# Side-chain replacements in an antibody Fv against a phage protein

The target is a phage protein from Bacillus thuringiensis.

Target sequence: MQNTKEFTKFELTAEAGTQSYKGILKFQDLKSAMEYAYNRAWNLYGEAASNGQFPTIFDYYEKGMTYEEAIDAFTKSMRENVKYTAVPCE

Starting Fv, numbered sequentially along each chain: VH: QVQLQESGPGLVKPSQTLSLSCTVSGGSVSDIRYFWSWIRQYPGKGLEWIGYIHNEILKFYNPSLKSRITISQHTSENQFSLKLNSVTVADTAVYYCARLHPKPGGAAAFDIWGQGTMVTVSS VL: QSVLTQPPSASGSPGQSVTISCTGTSSEIRNIDSVSWYQHHPGKAPKLIISEATKRPSGVPDRFSGSKSGNTASLTVSGLQAEDEAEYYCSSLDSNYHPVFGGGTKLTVL

Computed backbone of the complex, before any changes:
Amino acid sequence: MQNTKEFTKFELTAEAGTQSYKGILKFQDLKSAMEYAYNRAWNLYGEAASNGQFPTIFDYYEKGMTYEEAIDAFTKSMRENVKYTAVPCE
Amino acid sequence: QVQLQESGPGLVKPSQTLSLSCTVSGGSVSDIRYFWSWIRQYPGKGLEWIGYIHNEILKFYNPSLKSRITISQHTSENQFSLKLNSVTVADTAVYYCARLHPKPGGAAAFDIWGQGTMVTVSS
Amino acid sequence: QSVLTQPPSASGSPGQSVTISCTGTSSEIRNIDSVSWYQHHPGKAPKLIISEATKRPSGVPDRFSGSKSGNTASLTVSGLQAEDEAEYYCSSLDSNYHPVFGGGTKLTVL
């Protein structure tokens, strides 16, 4: 009926700009928990950028960047401006 | 060639959630150059932009619909989706998915459209 | 209400030219040079016919042309043919990068 692999609780945090997340979820291992926390931080970056806290790809184009330059700048900004943690709990 | 195709139910009851998918073929929904968009046309009215998603995370929604919209990217299925909550008869329309292609310098155009799917909201 | 203003209708006889206007304001539209035009036959997908105000994508007949002046973009359809009878929409990005569409122009070929 369901996958019965053993899962552990992790306290997760993520933030980007003024956006933040905290939650407790179960994962198979630390790697899975960290990937989830990173994806949450990635989503928070998107929300923050949509609210004007970080440049979007449109802003890079308006600065005169090419496709490749704008994509690289957007991706770099995202990676540099997210924070996330996953810590086993209970 | 890149093609877009909408799928989903043609009939939805009032107060329920409208769920549509758009399948991308001949290209990748993960191509960071493009914004993946939903647009609709109510009978007797013009085109209305609903929202778009870029790189799985950058989401912009029409302010008039924002409280009811969720747009998501589903990379493993090469799809993106629309959920519109709490529908009424006013949401009866043809729904299109479309690719927005921004260009250096700041211009953008919808260069590829799906053929559209009619959604009727009725009891 | 649309922030891009188009006439609701236009008409011409076969072989003639018709021009459809699309007027915005700078406070609501980022750049008139970014205007795009779409042809929409009922029951079919809209089709991009002009981008960047004046550029014609591959496969679009050269009898479709775009121009701009001030806050107005224009679509001219020359050598009108019966299949040109359709709805025509202009679109651009507003100050928040949100796409907006004009109200549409129904072109009738007489």

All structures here are computed models, and every effect on binding is an estimate that no experiment has tested.

Trial 1. Heavy-chain F60S is predicted to be harmful. Phe60, in CDR-H2, rests against target Ser50, and the serine variant cannot be placed on the target reliably. A small polar side chain probably leaves bare the surface that the ring covers.

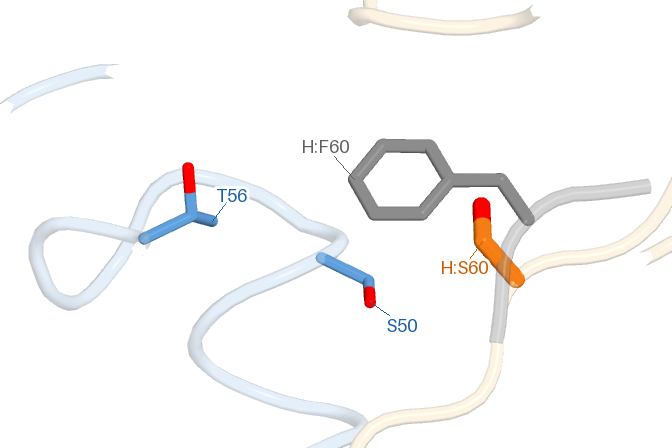
Heavy-chain F60S near target Ser50 and Thr56, with the old side chain gray, the new one orange and target residues blue. These views use one predicted model apiece and draw its polar contacts as dashes; the text counts only contacts that most of the models share.

Trial 2. Heavy-chain P102D is predicted to be very harmful. This CDR-H3 proline lies against target Phe58 and Tyr61, while its backbone hydrogen-bonds to target Tyr67. The variant has no trustworthy binding mode, but aspartate would both loosen the loop and put a charge against aromatic rings.

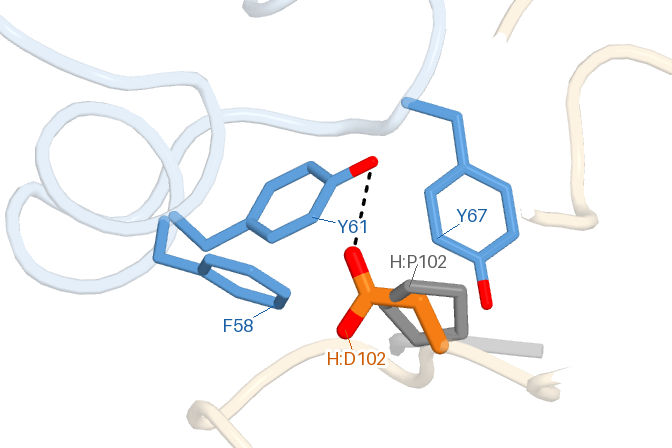
Heavy-chain P102D with target Phe58, Tyr61 and Tyr67.

Trial 3. For heavy-chain N55P, the prediction is harmful. Asn55 touches target Phe74 from CDR-H2, and the variant's placement is uncertain. Proline removes a backbone NH and restricts the backbone angles, which may distort this part of the loop.

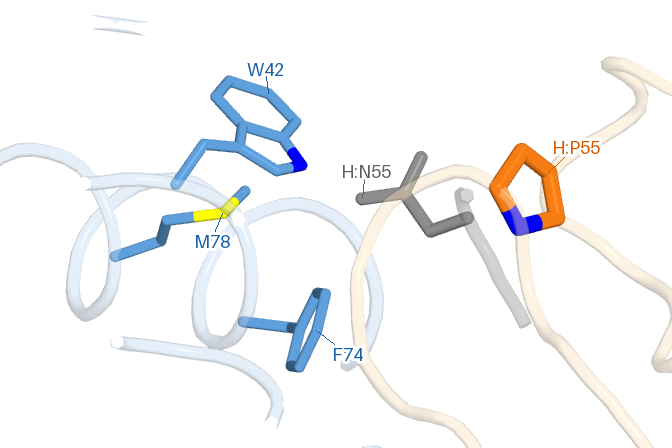
Heavy-chain N55P, overlaid on the parent's pose, with target Trp42, Phe74 and Met78.

Trial 4. Heavy-chain H54D is predicted to be harmless, and the parent sequence stays unchanged. His54 contacts target Ile57 and Phe74, whereas aspartate finds no consistent partner. Adjustments elsewhere may compensate: heavy-chain Ile57 trades target Asn43 for Phe74, heavy-chain Phe60 reaches target Thr56, and light-chain Arg30 settles against target Glu62.

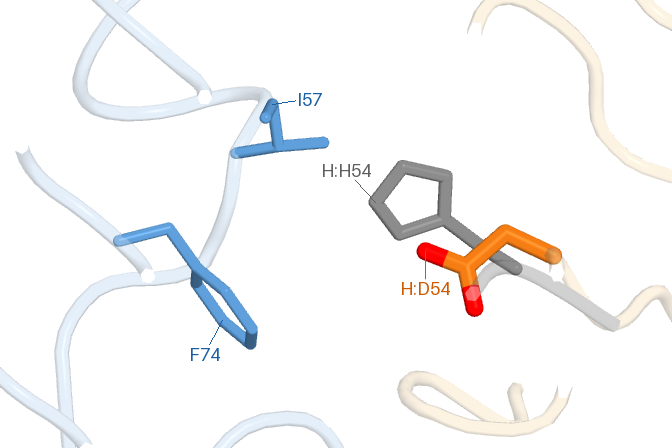
Heavy-chain H54D beside target Ile57 and Phe74.

Trial 5. Heavy-chain L58F comes out as harmless in the model and is not kept. Leucine touches target Thr56, while the larger ring reaches target Trp42, Gly46 and Phe74 instead. That aromatic packing may be offset by the lost hydrogen bond between the heavy-chain Lys59 backbone and target Ser50.

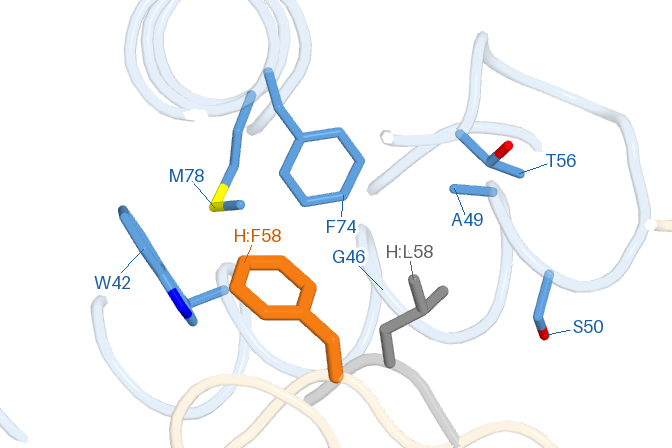
Heavy-chain L58F among target Trp42, Gly46, Ser50, Thr56 and Phe74.

Trial 6. Heavy-chain R33S is expected to be harmful. Arg33, in CDR-H1, leans on target Tyr67. The variant gives no dependable complex, though serine is plausibly too short to cover that ring.

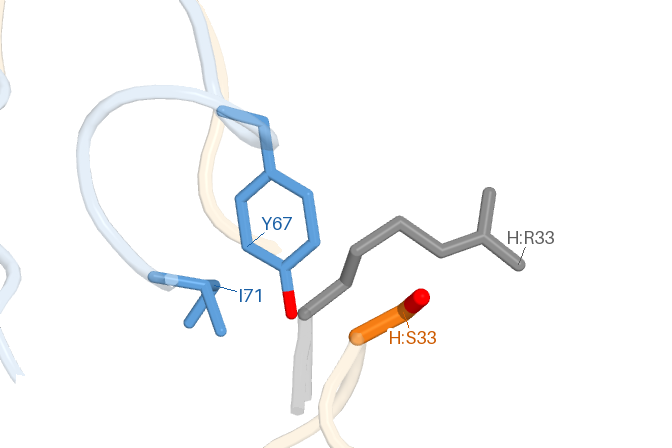
Heavy-chain R33S near target Tyr67 and Ile71.

Trial 7. Light-chain Y97D is predicted to be harmful. Tyr97, in CDR-L3, packs against target Phe58 and Glu62 and hydrogen-bonds to target Asp59 and Glu62. The variant's contacts are unresolved, but aspartate would remove the ring and bring a negative charge toward two carboxylates.

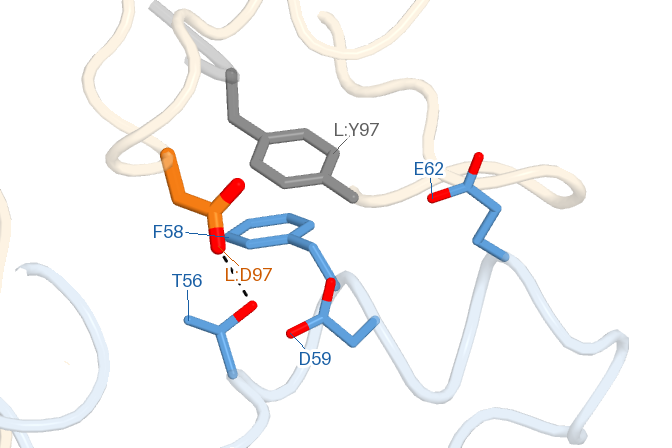
Light-chain Y97D with target Phe58, Asp59 and Glu62.

Trial 8. Heavy-chain I57V is predicted to be helpful and enters the parent sequence. Valine keeps isoleucine's contacts with target Trp42, Asn43 and Gly46. In addition, heavy-chain Asn55 now meets target Trp42, and heavy-chain Ala108 meets target Phe58. Trimming one carbon while keeping a branched hydrophobic side chain may let the Fv seat more closely.

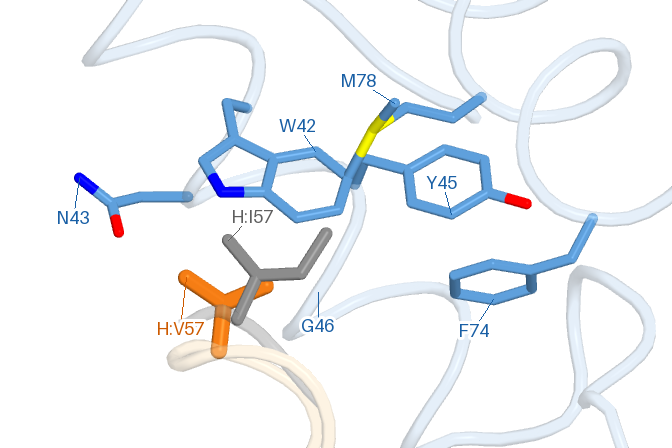
Heavy-chain I57V beside target Trp42, Asn43, Gly46 and Phe74.

Trial 9. Heavy-chain F60Y + G106P is predicted to be very harmful. Phe60 now covers target Ser50 and Thr56, while Gly106 in CDR-H3 only grazes target Phe58, Tyr61 and Glu62. The variant does not dock convincingly. Either the added hydroxyl or a stiffened CDR-H3 could be responsible.

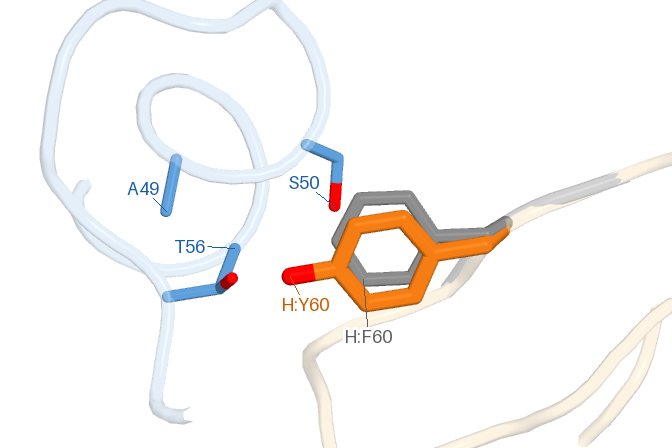
Heavy-chain F60Y, overlaid on the parent's pose, with target Ala49, Ser50 and Thr56.

Trial 10. Light-chain L93T + Y97M is modelled as very harmful. Both original residues lie against target Phe58, and the variant's position is uncertain. Threonine offers less hydrophobic surface, and methionine cannot reproduce tyrosine's hydrogen bonds to target Asp59 and Glu62, so both replacements may contribute.

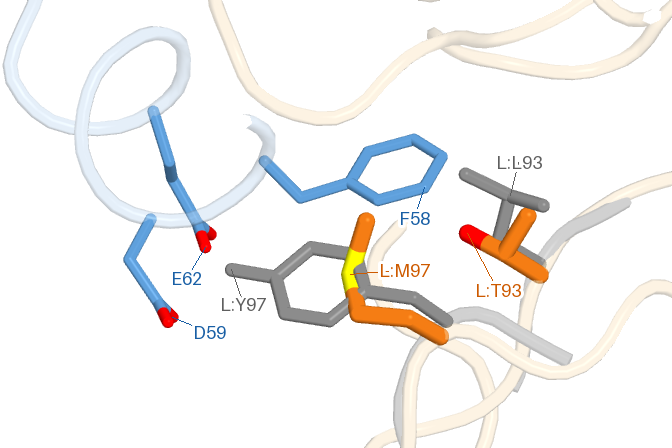
Light-chain L93T + Y97M, overlaid on the parent's pose, with target Phe58, Asp59 and Glu62.

Trial 11. For heavy-chain V57A + K59Y, the prediction is very harmful. Val57 sits against target Trp42, Asn43 and Gly46, and the Lys59 backbone hydrogen-bonds to target Ser50. No reliable arrangement emerges for the variant. Alanine may be too small or tyrosine too bulky, and the trial cannot separate the two.

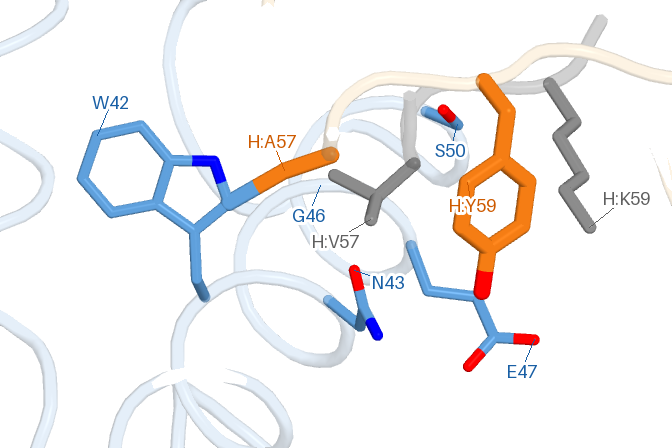
Heavy-chain V57A + K59Y near target Trp42, Asn43, Gly46 and Ser50.

Trial 12. Heavy-chain L100I + G106H is predicted to be very harmful. Both CDR-H3 residues only brush the target around Phe58, and the variant cannot be placed securely, so contacts explain little. As in trial 9, the loop may need glycine's small size or flexibility, but neither trial replaces it alone.

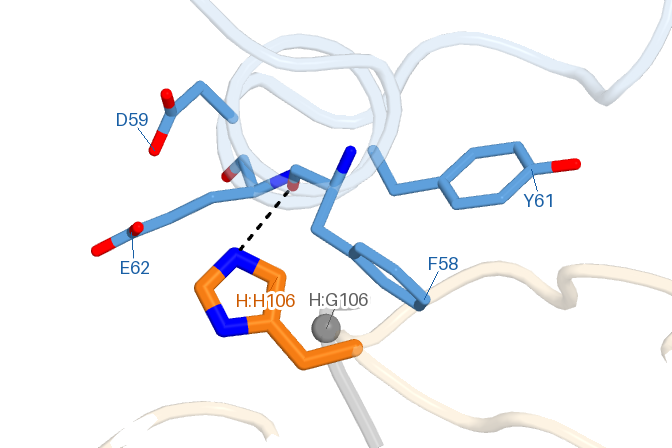
Heavy-chain G106H with target Phe58, Asp59, Tyr61 and Glu62.

Trial 13. Light-chain Y97L is expected to be very harmful. Its contacts cannot be read with confidence, but leucine has no way to hydrogen-bond to target Asp59 and Glu62. Together with trial 7, this suggests that the site wants both a ring against target Phe58 and a hydrogen-bond donor.

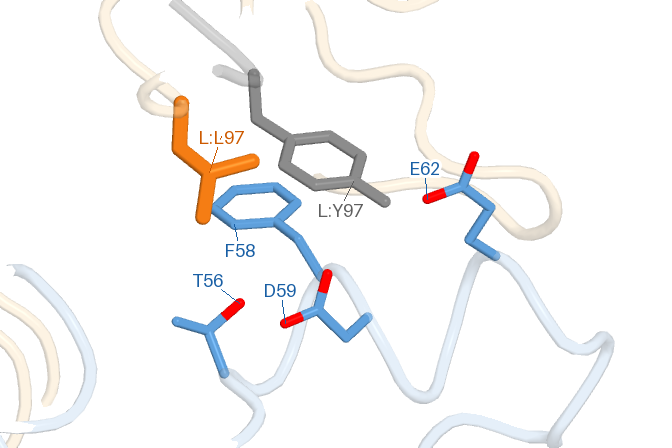
Light-chain Y97L beside target Thr56, Phe58, Asp59 and Glu62.

Trial 14. Heavy-chain L58P is predicted to be helpful and joins the parent sequence. Leucine at this stage contacts target Gly46, Ala49 and Phe74; proline lies against target Trp42, Gly46 and Phe74, and the Fv shifts. Heavy-chain Ile32, Glu56 and Val57 gain target Glu68, Ile71 and Ile57, respectively. Heavy-chain Ile32 leaves target Phe74, and heavy-chain His54 leaves target Ile57 and Phe74. The compact ring may fix CDR-H2 in a shape that suits this largely nonpolar patch.

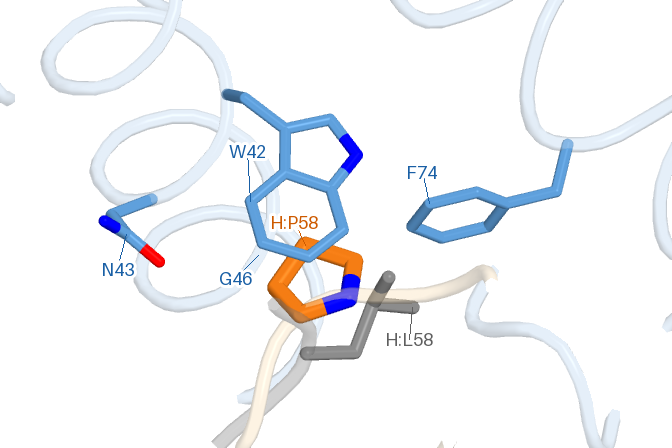
Heavy-chain L58P, with the old binder overlaid on the new pose, near target Trp42, Gly46 and Phe74.

Trial 15. Light-chain S34Y + H98R is predicted to be helpful, and both replacements enter the parent sequence. Ser34 in CDR-L1 has no stable partner, whereas tyrosine packs against target Glu62 and hydrogen-bonds to it. His98 in CDR-L3 skims target Ser50, whereas arginine hydrogen-bonds to target Asn51. Light-chain Leu93 and Tyr97 also regain packing against target Phe58 and Glu62, respectively. Longer hydrogen-bond donors seem to suit this polar region, although neither replacement can be credited alone.

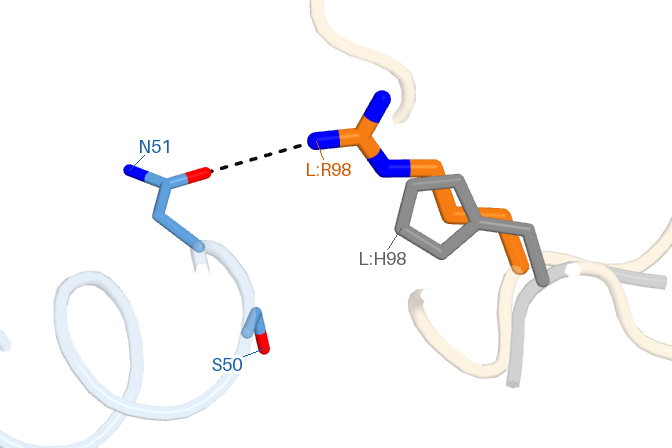
Light-chain H98R with target Ser50 and Asn51.

Trial 16. Heavy-chain V57F + K59N is modelled as very harmful. Val57 now contacts target Ile57 and Phe74. Phenylalanine keeps both and adds target Ile71, which heavy-chain His54 loses. Heavy-chain residue 59 only grazes target Asn43 in either form. The ring may crowd the loop, but these modest changes do not explain so large a penalty.

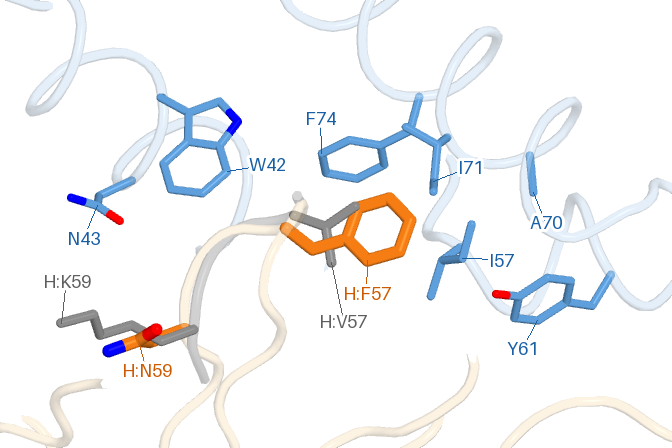
Heavy-chain V57F + K59N among target Asn43, Ile57, Ile71 and Phe74.

Trial 17. Heavy-chain V57P is predicted to be very harmful. Valine fits against target Ile57 and Phe74, while the variant has no well-defined placement. A second proline directly before heavy-chain Pro58 probably overconstrains CDR-H2.

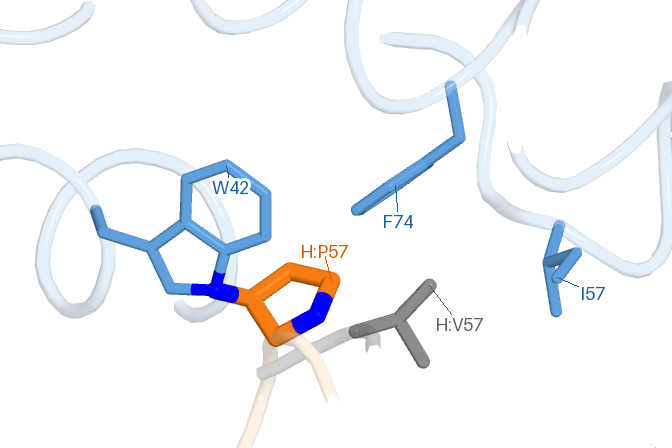
Heavy-chain V57P near target Trp42, Ile57 and Phe74.

Trial 18. Heavy-chain R33K is predicted to be harmless, and the parent sequence keeps arginine. Lysine preserves the contact with target Tyr67, although heavy-chain Tyr52 loses target Phe58. Set beside serine in trial 6, this suggests that length, positive charge or both matter more than the guanidinium group itself.

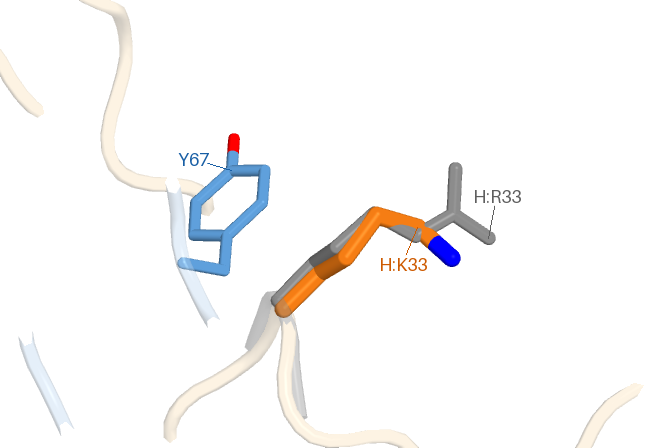
Heavy-chain R33K beside target Tyr67.

The best design carries heavy-chain I57V + L58P and light-chain S34Y + H98R. It is predicted to be far better than the starting Fv, with moderate confidence in the modelled interface.

Final sequence: VH: QVQLQESGPGLVKPSQTLSLSCTVSGGSVSDIRYFWSWIRQYPGKGLEWIGYIHNEVPKFYNPSLKSRITISQHTSENQFSLKLNSVTVADTAVYYCARLHPKPGGAAAFDIWGQGTMVTVSS VL: QSVLTQPPSASGSPGQSVTISCTGTSSEIRNIDYVSWYQHHPGKAPKLIISEATKRPSGVPDRFSGSKSGNTASLTVSGLQAEDEAEYYCSSLDSNYRPVFGGGTKLTVL

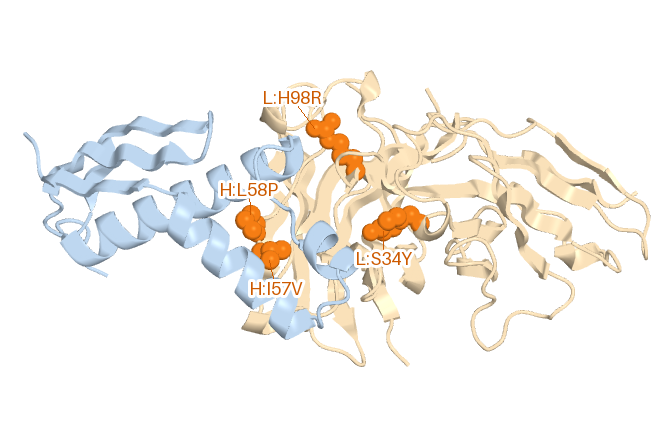
The whole final complex, with the target pale blue, the binder pale orange and side chains that differ from the start as orange spheres.

The predictions favor nonpolar cover for target Phe58, Tyr61 and Tyr67. Heavy-chain Pro102 contacts all three, and heavy-chain Phe35 and Tyr52 join light-chain Leu93 around target Phe58. Target Tyr67 also takes a hydrogen bond from heavy-chain His101 and appears to prefer a long basic side chain at heavy-chain position 33. Against target Trp42, Gly46, Ile57 and Phe74, the models favor compact hydrophobic residues, namely heavy-chain Val57 and Pro58, with heavy-chain Phe60 retained over target Ser50.

The polar region calls for hydrogen-bond donors with enough reach: light-chain Tyr97, Tyr34 and Arg30 around target Asp59 and Glu62, and light-chain Arg98 toward target Asn51. The predictions disfavor aspartate or leucine at light-chain 97 and, in the heavy chain, serine at 33 or 60, aspartate at 102, and proline at 55 or 57. Heavy-chain Lys59 and Gly106 are probably best left alone, though that evidence comes only from paired replacements.